The target is an anticodon binding domain-containing protein from Paenibacillus sp. yr247, possibly just one domain of it. The site is a largely hydrophobic helical face, with neighboring loops and strands that add polar and charged groups.

Target sequence: MQNVKRMKNGWREKNANVMLNEQAMLIRLNPEVFDEAYLMTNELELAGIAVRMADENSELSEHLITATVLGIRFVILIGKNERLIDQVRLLDMYDQQEMVMPMDQAIFVIERTYPPADFT

Starting binder, a 77-residue minibinder: PPAAERRRRLRRFLKAIFFALLRRARRDDGGGSVDIDAIYEELVTAAERVFEKFGLDMDRLRRPFEPLESLVAELKQ

Here is the predicted structure of the unmutated complex.
Amino acid sequence: MQNVKRMKNGWREKNANVMLNEQAMLIRLNPEVFDEAYLMTNELELAGIAVRMADENSELSEHLITATVLGIRFVILIGKNERLIDQVRLLDMYDQQEMVMPMDQAIFVIERTYPPADFT
Amino acid sequence: PPAAERRRRLRRFLKAIFFALLRRARRDDGGGSVDIDAIYEELVTAAERVFEKFGLDMDRLRRPFEPLESLVAELKQ
Repeated sequence: MQNVKRMKNGWREKNANVMLNEQAMLIRLNPEVFDEAYLMTNELELAGIAVRMADENSELSEHLITATVLGIRFVILIGKNERLIDQVRLLDMYDQQEMVMPMDQAIFVIERTYPPADFT
Repeated sequence: PPAAERRRRLRRFLKAIFFALLRRARRDDGGGSVDIDAIYEELVTAAERVFEKFGLDMDRLRRPFEPLESLVAELKQ
């Protein structure tokens, strides 16, 4: 019986605030990285990280405020320059750190804060 | 979350947002000087736009910005 898991998942679907407490927001700095960004969201979801992809209709400043309103702690920035060096920019809104790192390292940093439910 | 909780998060995060915008502006300008007042005003404008979009109480924006306003004044010295 998985009442706790079912309750949490059902609560996420019914309470956008709780389950839209996404742990990360992914922001595309350029339209050219759309495919890479989608692959990154899939990788994040497979790692158990709830992620929202920011749309292209608003400025970076607006997305950062939106992340704050929604309670999202981590922001992942990806653009042409980051793609060129196979890295992302990870912004931690709590400690004001911005770091450039490979995606798998960004996952490690996020999961240090939000451990997945099933770990060995 | 309640409006008060959103405002507390905004207050906590405004410094991080400001410096993220400042670092990006400095990268775009080749490491040169940037207009700190323009970055502050962009952030105020963005907060107003997002609060309006979400139907949030815009009268409560001033308090979260007060510490950042002081910081901006210090950086301009």

At the start, the binder's first two helices lay against the target's helical stretch from L60 to L70, and helix 1 also reached M93, Y94, Q96 and E98. All structures and outcomes here were computed, and none was checked by experiment. Each trial was compared with the parent sequence, meaning the best design up to that point.

Trial 1, R9D+F13Y+E42M, was predicted to be neutral and was not kept. In helix 1, Y13 touched the target's T68, M93 and Y94 just as the phenylalanine had, while D9 lost the arginine's faint contact with T68. In helix 2, M42 stayed against the target's S61 without the glutamate's hydrogen bond. The binder's R12 gained a backbone hydrogen bond to Q96, so small gains and losses may have canceled.

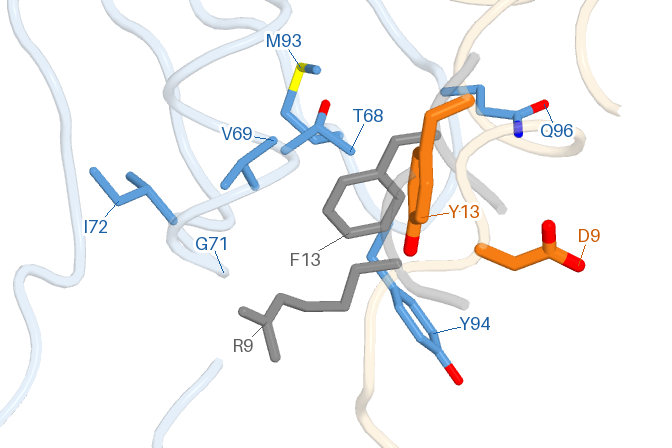
F13Y and R9D near the target's T68, M93 and Y94, with old side chains in gray, new ones in orange and target residues in blue. Dashes in these pictures mark polar contacts in a single prediction; some don't hold up in repeat predictions, and the text doesn't count them.

Trial 2, P2A+L56G+L71I, was predicted to be harmless but no improvement, so the parent sequence stayed. Binder positions 2 and 71 made no lasting target contact either way. Glycine removed the touch of loop residue L56 on the target's V69, which was apparently dispensable or offset by new contacts from the binder's R9 and L10.

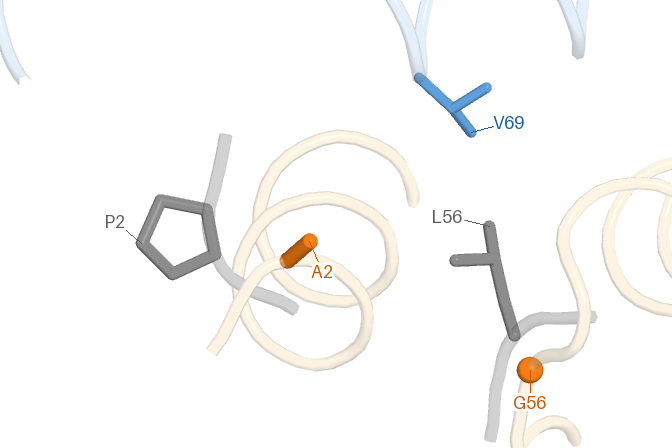
L56G and P2A, with the target's V69.

In trial 3, L10N+F13Y came out ahead in the prediction and became the parent sequence. N10 only grazed the target's T68, as the leucine had. Y13 kept T68, M93 and Y94 and now also reached I72 and R73, while the binder's R12 settled against Y94 and hydrogen-bonded to its backbone. Tyrosine plausibly suits this spot, with a ring for the hydrophobic surface and a hydroxyl for the polar rim. However, F13Y brought no net gain with different partners in trial 1, so the credit belongs to the pair.

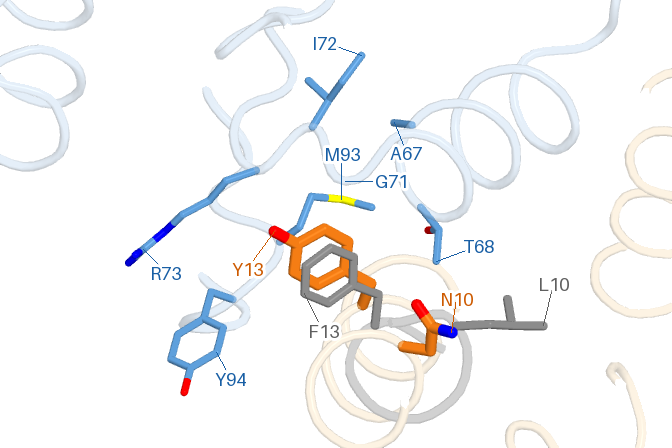
F13Y and L10N beside the target's T68, I72, R73, M93 and Y94.

Trial 4, D29N+F54R+R60T, was predicted to be beneficial, and all three replacements were carried forward. Binder positions 29 and 60 had no steady target contact before or after. At the end of helix 2, F54 had covered the target's T66, V69 and L70, whereas R54 gave up that packing and sat near the like-charged R52 of the target. Those changes do not explain a gain. New contacts elsewhere, the binder's F51 with I65 and R27 with R89, may have contributed.

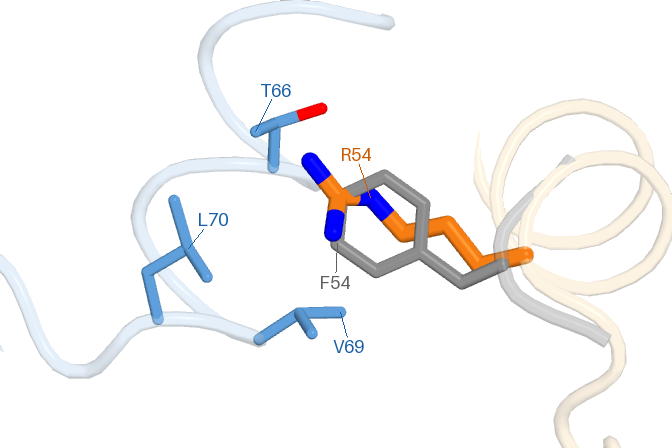
F54R with the target's T66, V69 and L70.

Trial 5, R9L+E42L, was predicted to be very harmful and was dropped. In the parent sequence, R9 now hydrogen-bonded to the backbone of the target's T68, and E42 to S61. The leucines could supply neither bond, lying instead against I65 and S61 respectively. The binder's R12 also lost its bond to Q96. Since E42M had been tolerated in an earlier background, the loss at position 9 is the likelier cause, though it was not isolated.

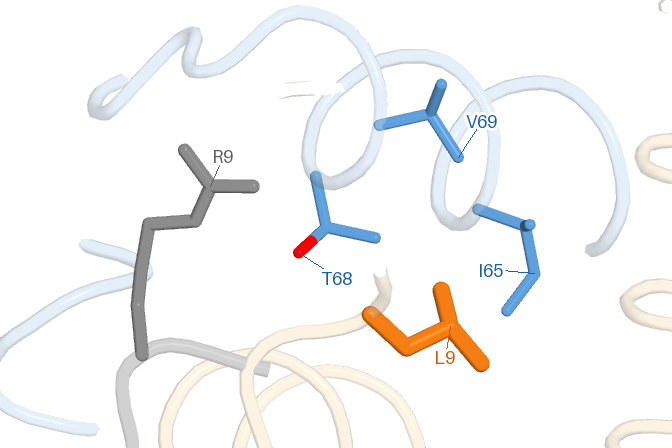
R9L near the target's I65, T68 and V69, with the old binder laid onto the new pose.

In trial 6, R9Q+A20S+L43Y fell far behind in the prediction and was discarded. The variant could not be placed reliably on the target, so its contacts are unknown. Previously R9 had bonded to the target's T68, A20 had brushed L91 and E98, and L43 had rested on I65. A shorter donor at 9 or a bulky ring crowding I65 could each have been responsible.

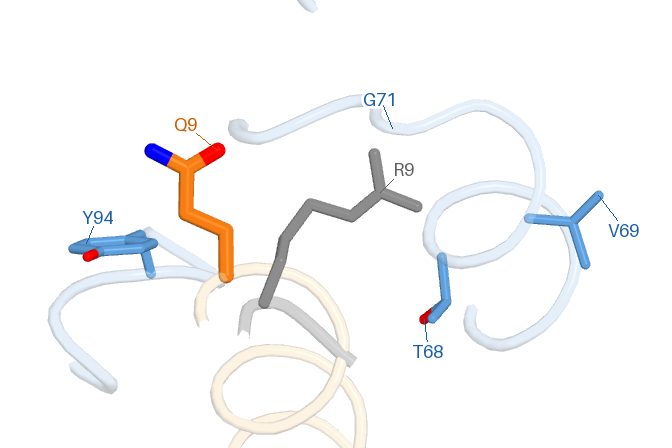
R9Q near the target's T68 and V69, with the variant laid onto the earlier design's pose.

Trial 7, K15Q+F51A+R62E, was predicted to be deleterious, leaving the parent sequence unchanged. Alanine was too short to keep F51's contacts with the target's I65 and V69, and Q15 only skimmed Q96, where the lysine had lain against it. Binder position 62, in helix 3, made no steady target contact. Uncovering hydrophobic surface is a reasonable explanation, with weaker packing on Q96 perhaps adding to it.

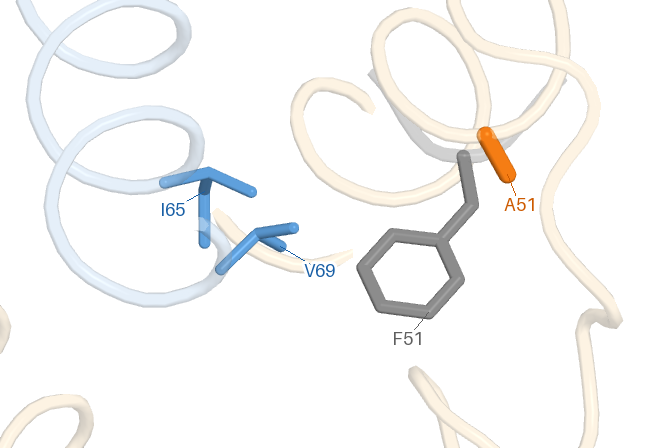
F51A with the target's I65 and V69.

Trial 8, L14F+L43K, was predicted to be strongly deleterious and was not adopted. No trustworthy binding mode emerged. L14 had been at the fringe of the target's I65 and L43 directly against it. Lysine would bring a charge to that hydrophobic spot, and phenylalanine might crowd the space between the binder's helices.

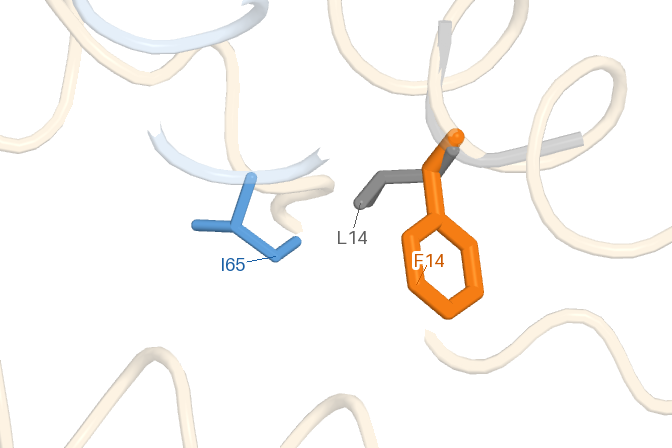
L14F beside the target's I65, with the variant laid onto the earlier design's pose.

In trial 9, Y13W+R49K came out well behind in the prediction and was set aside. K49 kept the salt bridge to the target's E62 but lost the arginine's packing against it. W13 reached A67 and G71 while leaving Y94, and the binder's R12 lost its hydrogen bonds to Y94 and Q96. The larger ring may have nudged helix 1 away from that edge, so touching more residues need not mean a better fit.

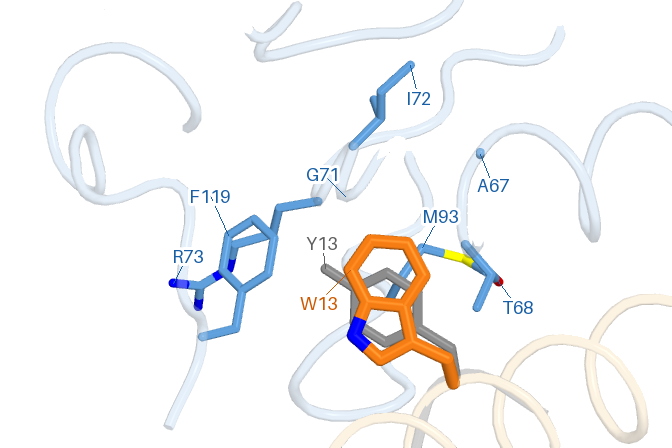
Y13W among the target's A67, T68, G71, I72, R73 and M93.

Trial 10, L21E+R23E+R24S, was predicted to be severely harmful and was rejected. Its placement was too uncertain to read contacts from. In the parent sequence, L21 met the target's L60 and S61, R23 formed a salt bridge with E98, and R24 only brushed L29 and L60. The glutamates would put a charge on a hydrophobic patch and turn an attraction into a repulsion, either of which could account for the result.

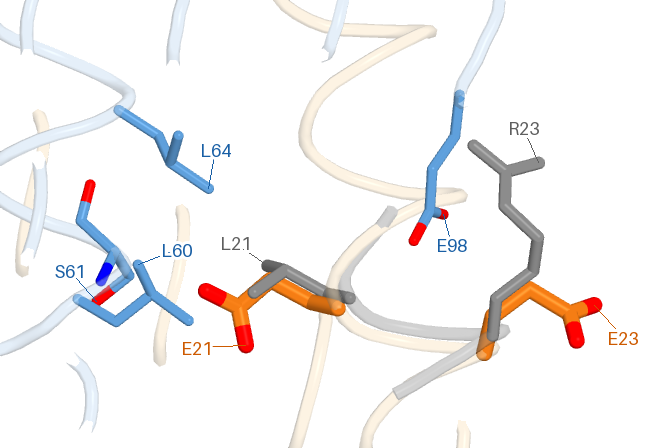
L21E and R23E with the target's L60, S61, L64 and E98.

Trial 11, R12Y+L14E+A47S, was also dropped after coming out far behind in the prediction. Y12 still leaned on the target's Y94, but the hydrogen bonds to Y94 and Q96 were gone. E14 lost the leucine's slight contact with I65, and S47 touched I65 less than the alanine had. The binder's R9 also let go of T68. Lost bonds and added polarity around I65 probably both mattered.

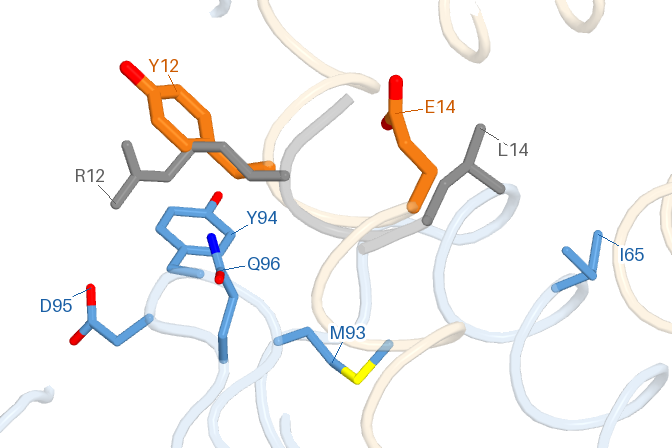
R12Y and L14E with the target's I65, Y94 and Q96.

For trial 12, A16L+E42I+A46P, the predicted effect was highly deleterious, and the parent sequence stood. The variant had no dependable docked position. A16 had sat against the target's M93 and Q96, A46 against S61 and E62, and E42 had bonded to S61. Leucine may not fit where alanine did, isoleucine cannot make that bond, and proline tends to disrupt a helix.

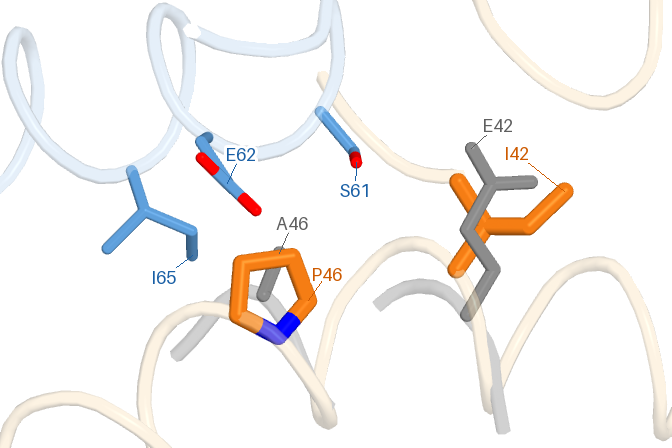
A46P and E42I near the target's S61, E62 and I65, with the variant laid onto the earlier design's pose.

Trial 13, I17L+R27V, was predicted to be very harmful and was not retained. L17 met the same target residues as the isoleucine: L64, I65 and M93. V27 lost the arginine's salt bridge to E98 and its contact with the like-charged R89. That bridge is the most visible loss, although leucine's different shape may also have shifted the fit, as the binder's F51 came off I65.

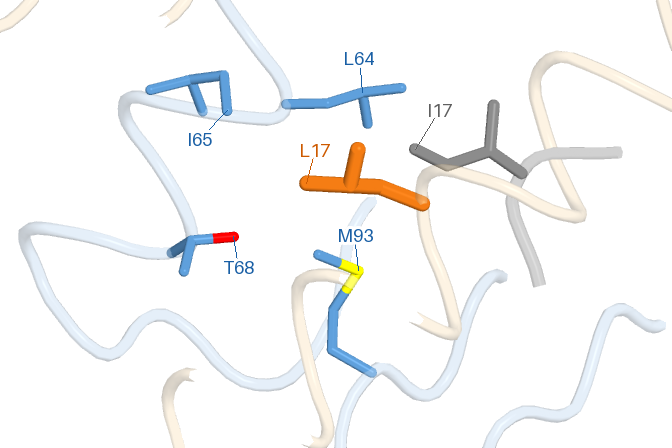
I17L with the target's L64, I65, T68 and M93.

In trial 14, R9M+R12Q came out far behind in the prediction and was discarded. M9 lay against the target's I65 and T68 without the backbone hydrogen bond. Q12 merely grazed Q96, with neither of R12's bonds, and the binder's Y13 slipped off I72 and R73. The arginines seem to have held this end of helix 1 in place.

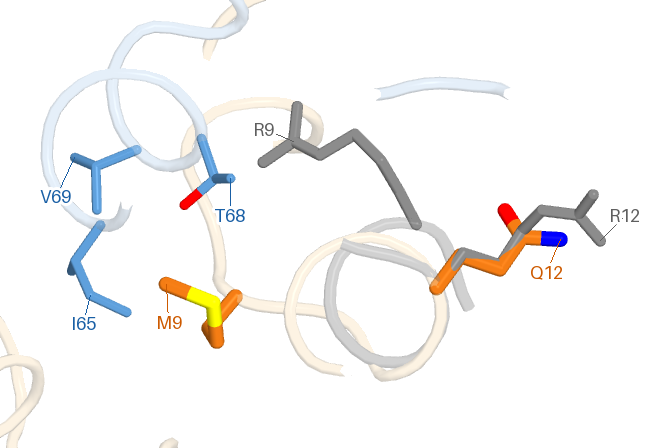
R9M and R12Q near the target's I65, T68 and V69, with the old binder laid onto the new pose.

Trial 15, R27A+F51A+L56G, was predicted to be harmful and was not kept. All three positions lost their target contacts: R27 with E98 and R89, F51 with I65 and V69, and L56 with V69. L56G had been tolerated earlier, which points toward the other two. The setback was smaller than in trial 13, which also removed R27, hinting that I17L or the valine itself had carried a cost there.

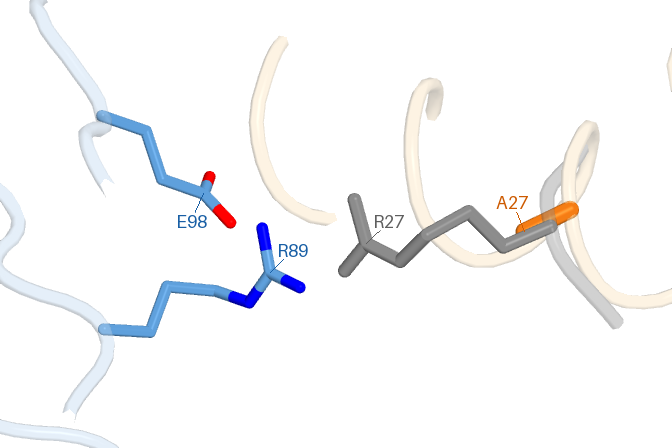
R27A with the target's R89 and E98.

Trial 16, R9L+R12Q, was predicted to be strongly deleterious and left the parent sequence in place. L9 contacted the target's I65 and T68, and Q12 only skimmed Y94 and Q96. As in trial 14, the hydrogen bonds from both positions vanished and F51 left I65, suggesting that hydrophobic contact at 9 could not make up for losing both arginines.

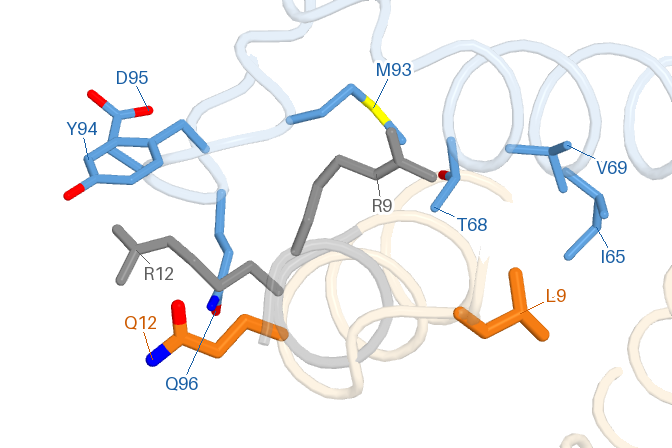
R12Q and R9L with the target's I65, T68, Y94 and Q96.

The best design was the one from trial 4, carrying L10N+F13Y+D29N+F54R+R60T. It came out far ahead of the starting binder in the prediction, with a confidently modelled interface.

Final sequence: PPAAERRRRNRRYLKAIFFALLRRARRDNGGGSVDIDAIYEELVTAAERVFEKRGLDMDTLRRPFEPLESLVAELKQ

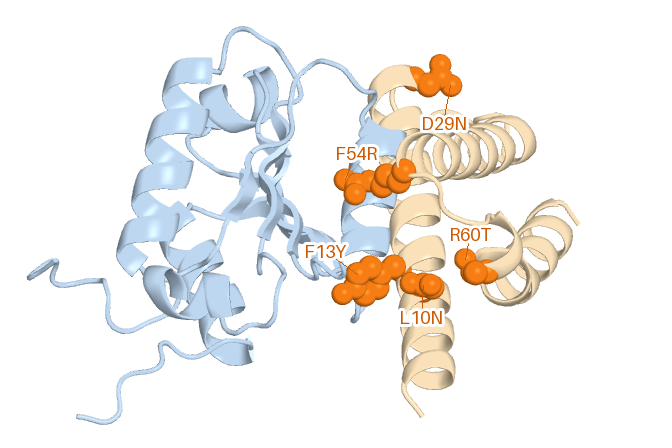
The final complex, with the target in pale blue, the binder in pale orange and side chains that differ from the start as orange spheres.

Against this target, the predictions favored a hydrophobic center over L60, L64, I65, V69 and M93, supplied by the binder's I17, L21, L43, V50 and F51, with small alanines at the close approaches 16, 46 and 47. At binder position 13 they favored tyrosine, spanning the target's T68, I72, R73, M93 and Y94. Around that center they favored long polar side chains: R9 and R12 for hydrogen bonds to the backbone at T68 and Y94, R23 and R27 for the target's E98, and R49 for its E62. The binder's E42 and L56 looked more negotiable, as did a phenylalanine at 54, and even R9 could be replaced before its hydrogen bond had formed.

The predictions disfavored variants that removed those arginines once engaged, placed charges in the hydrophobic center, trimmed F51, enlarged Y13 to tryptophan or put proline in helix 2. Every trial combined replacements, so these preferences are inferences from groups of changes.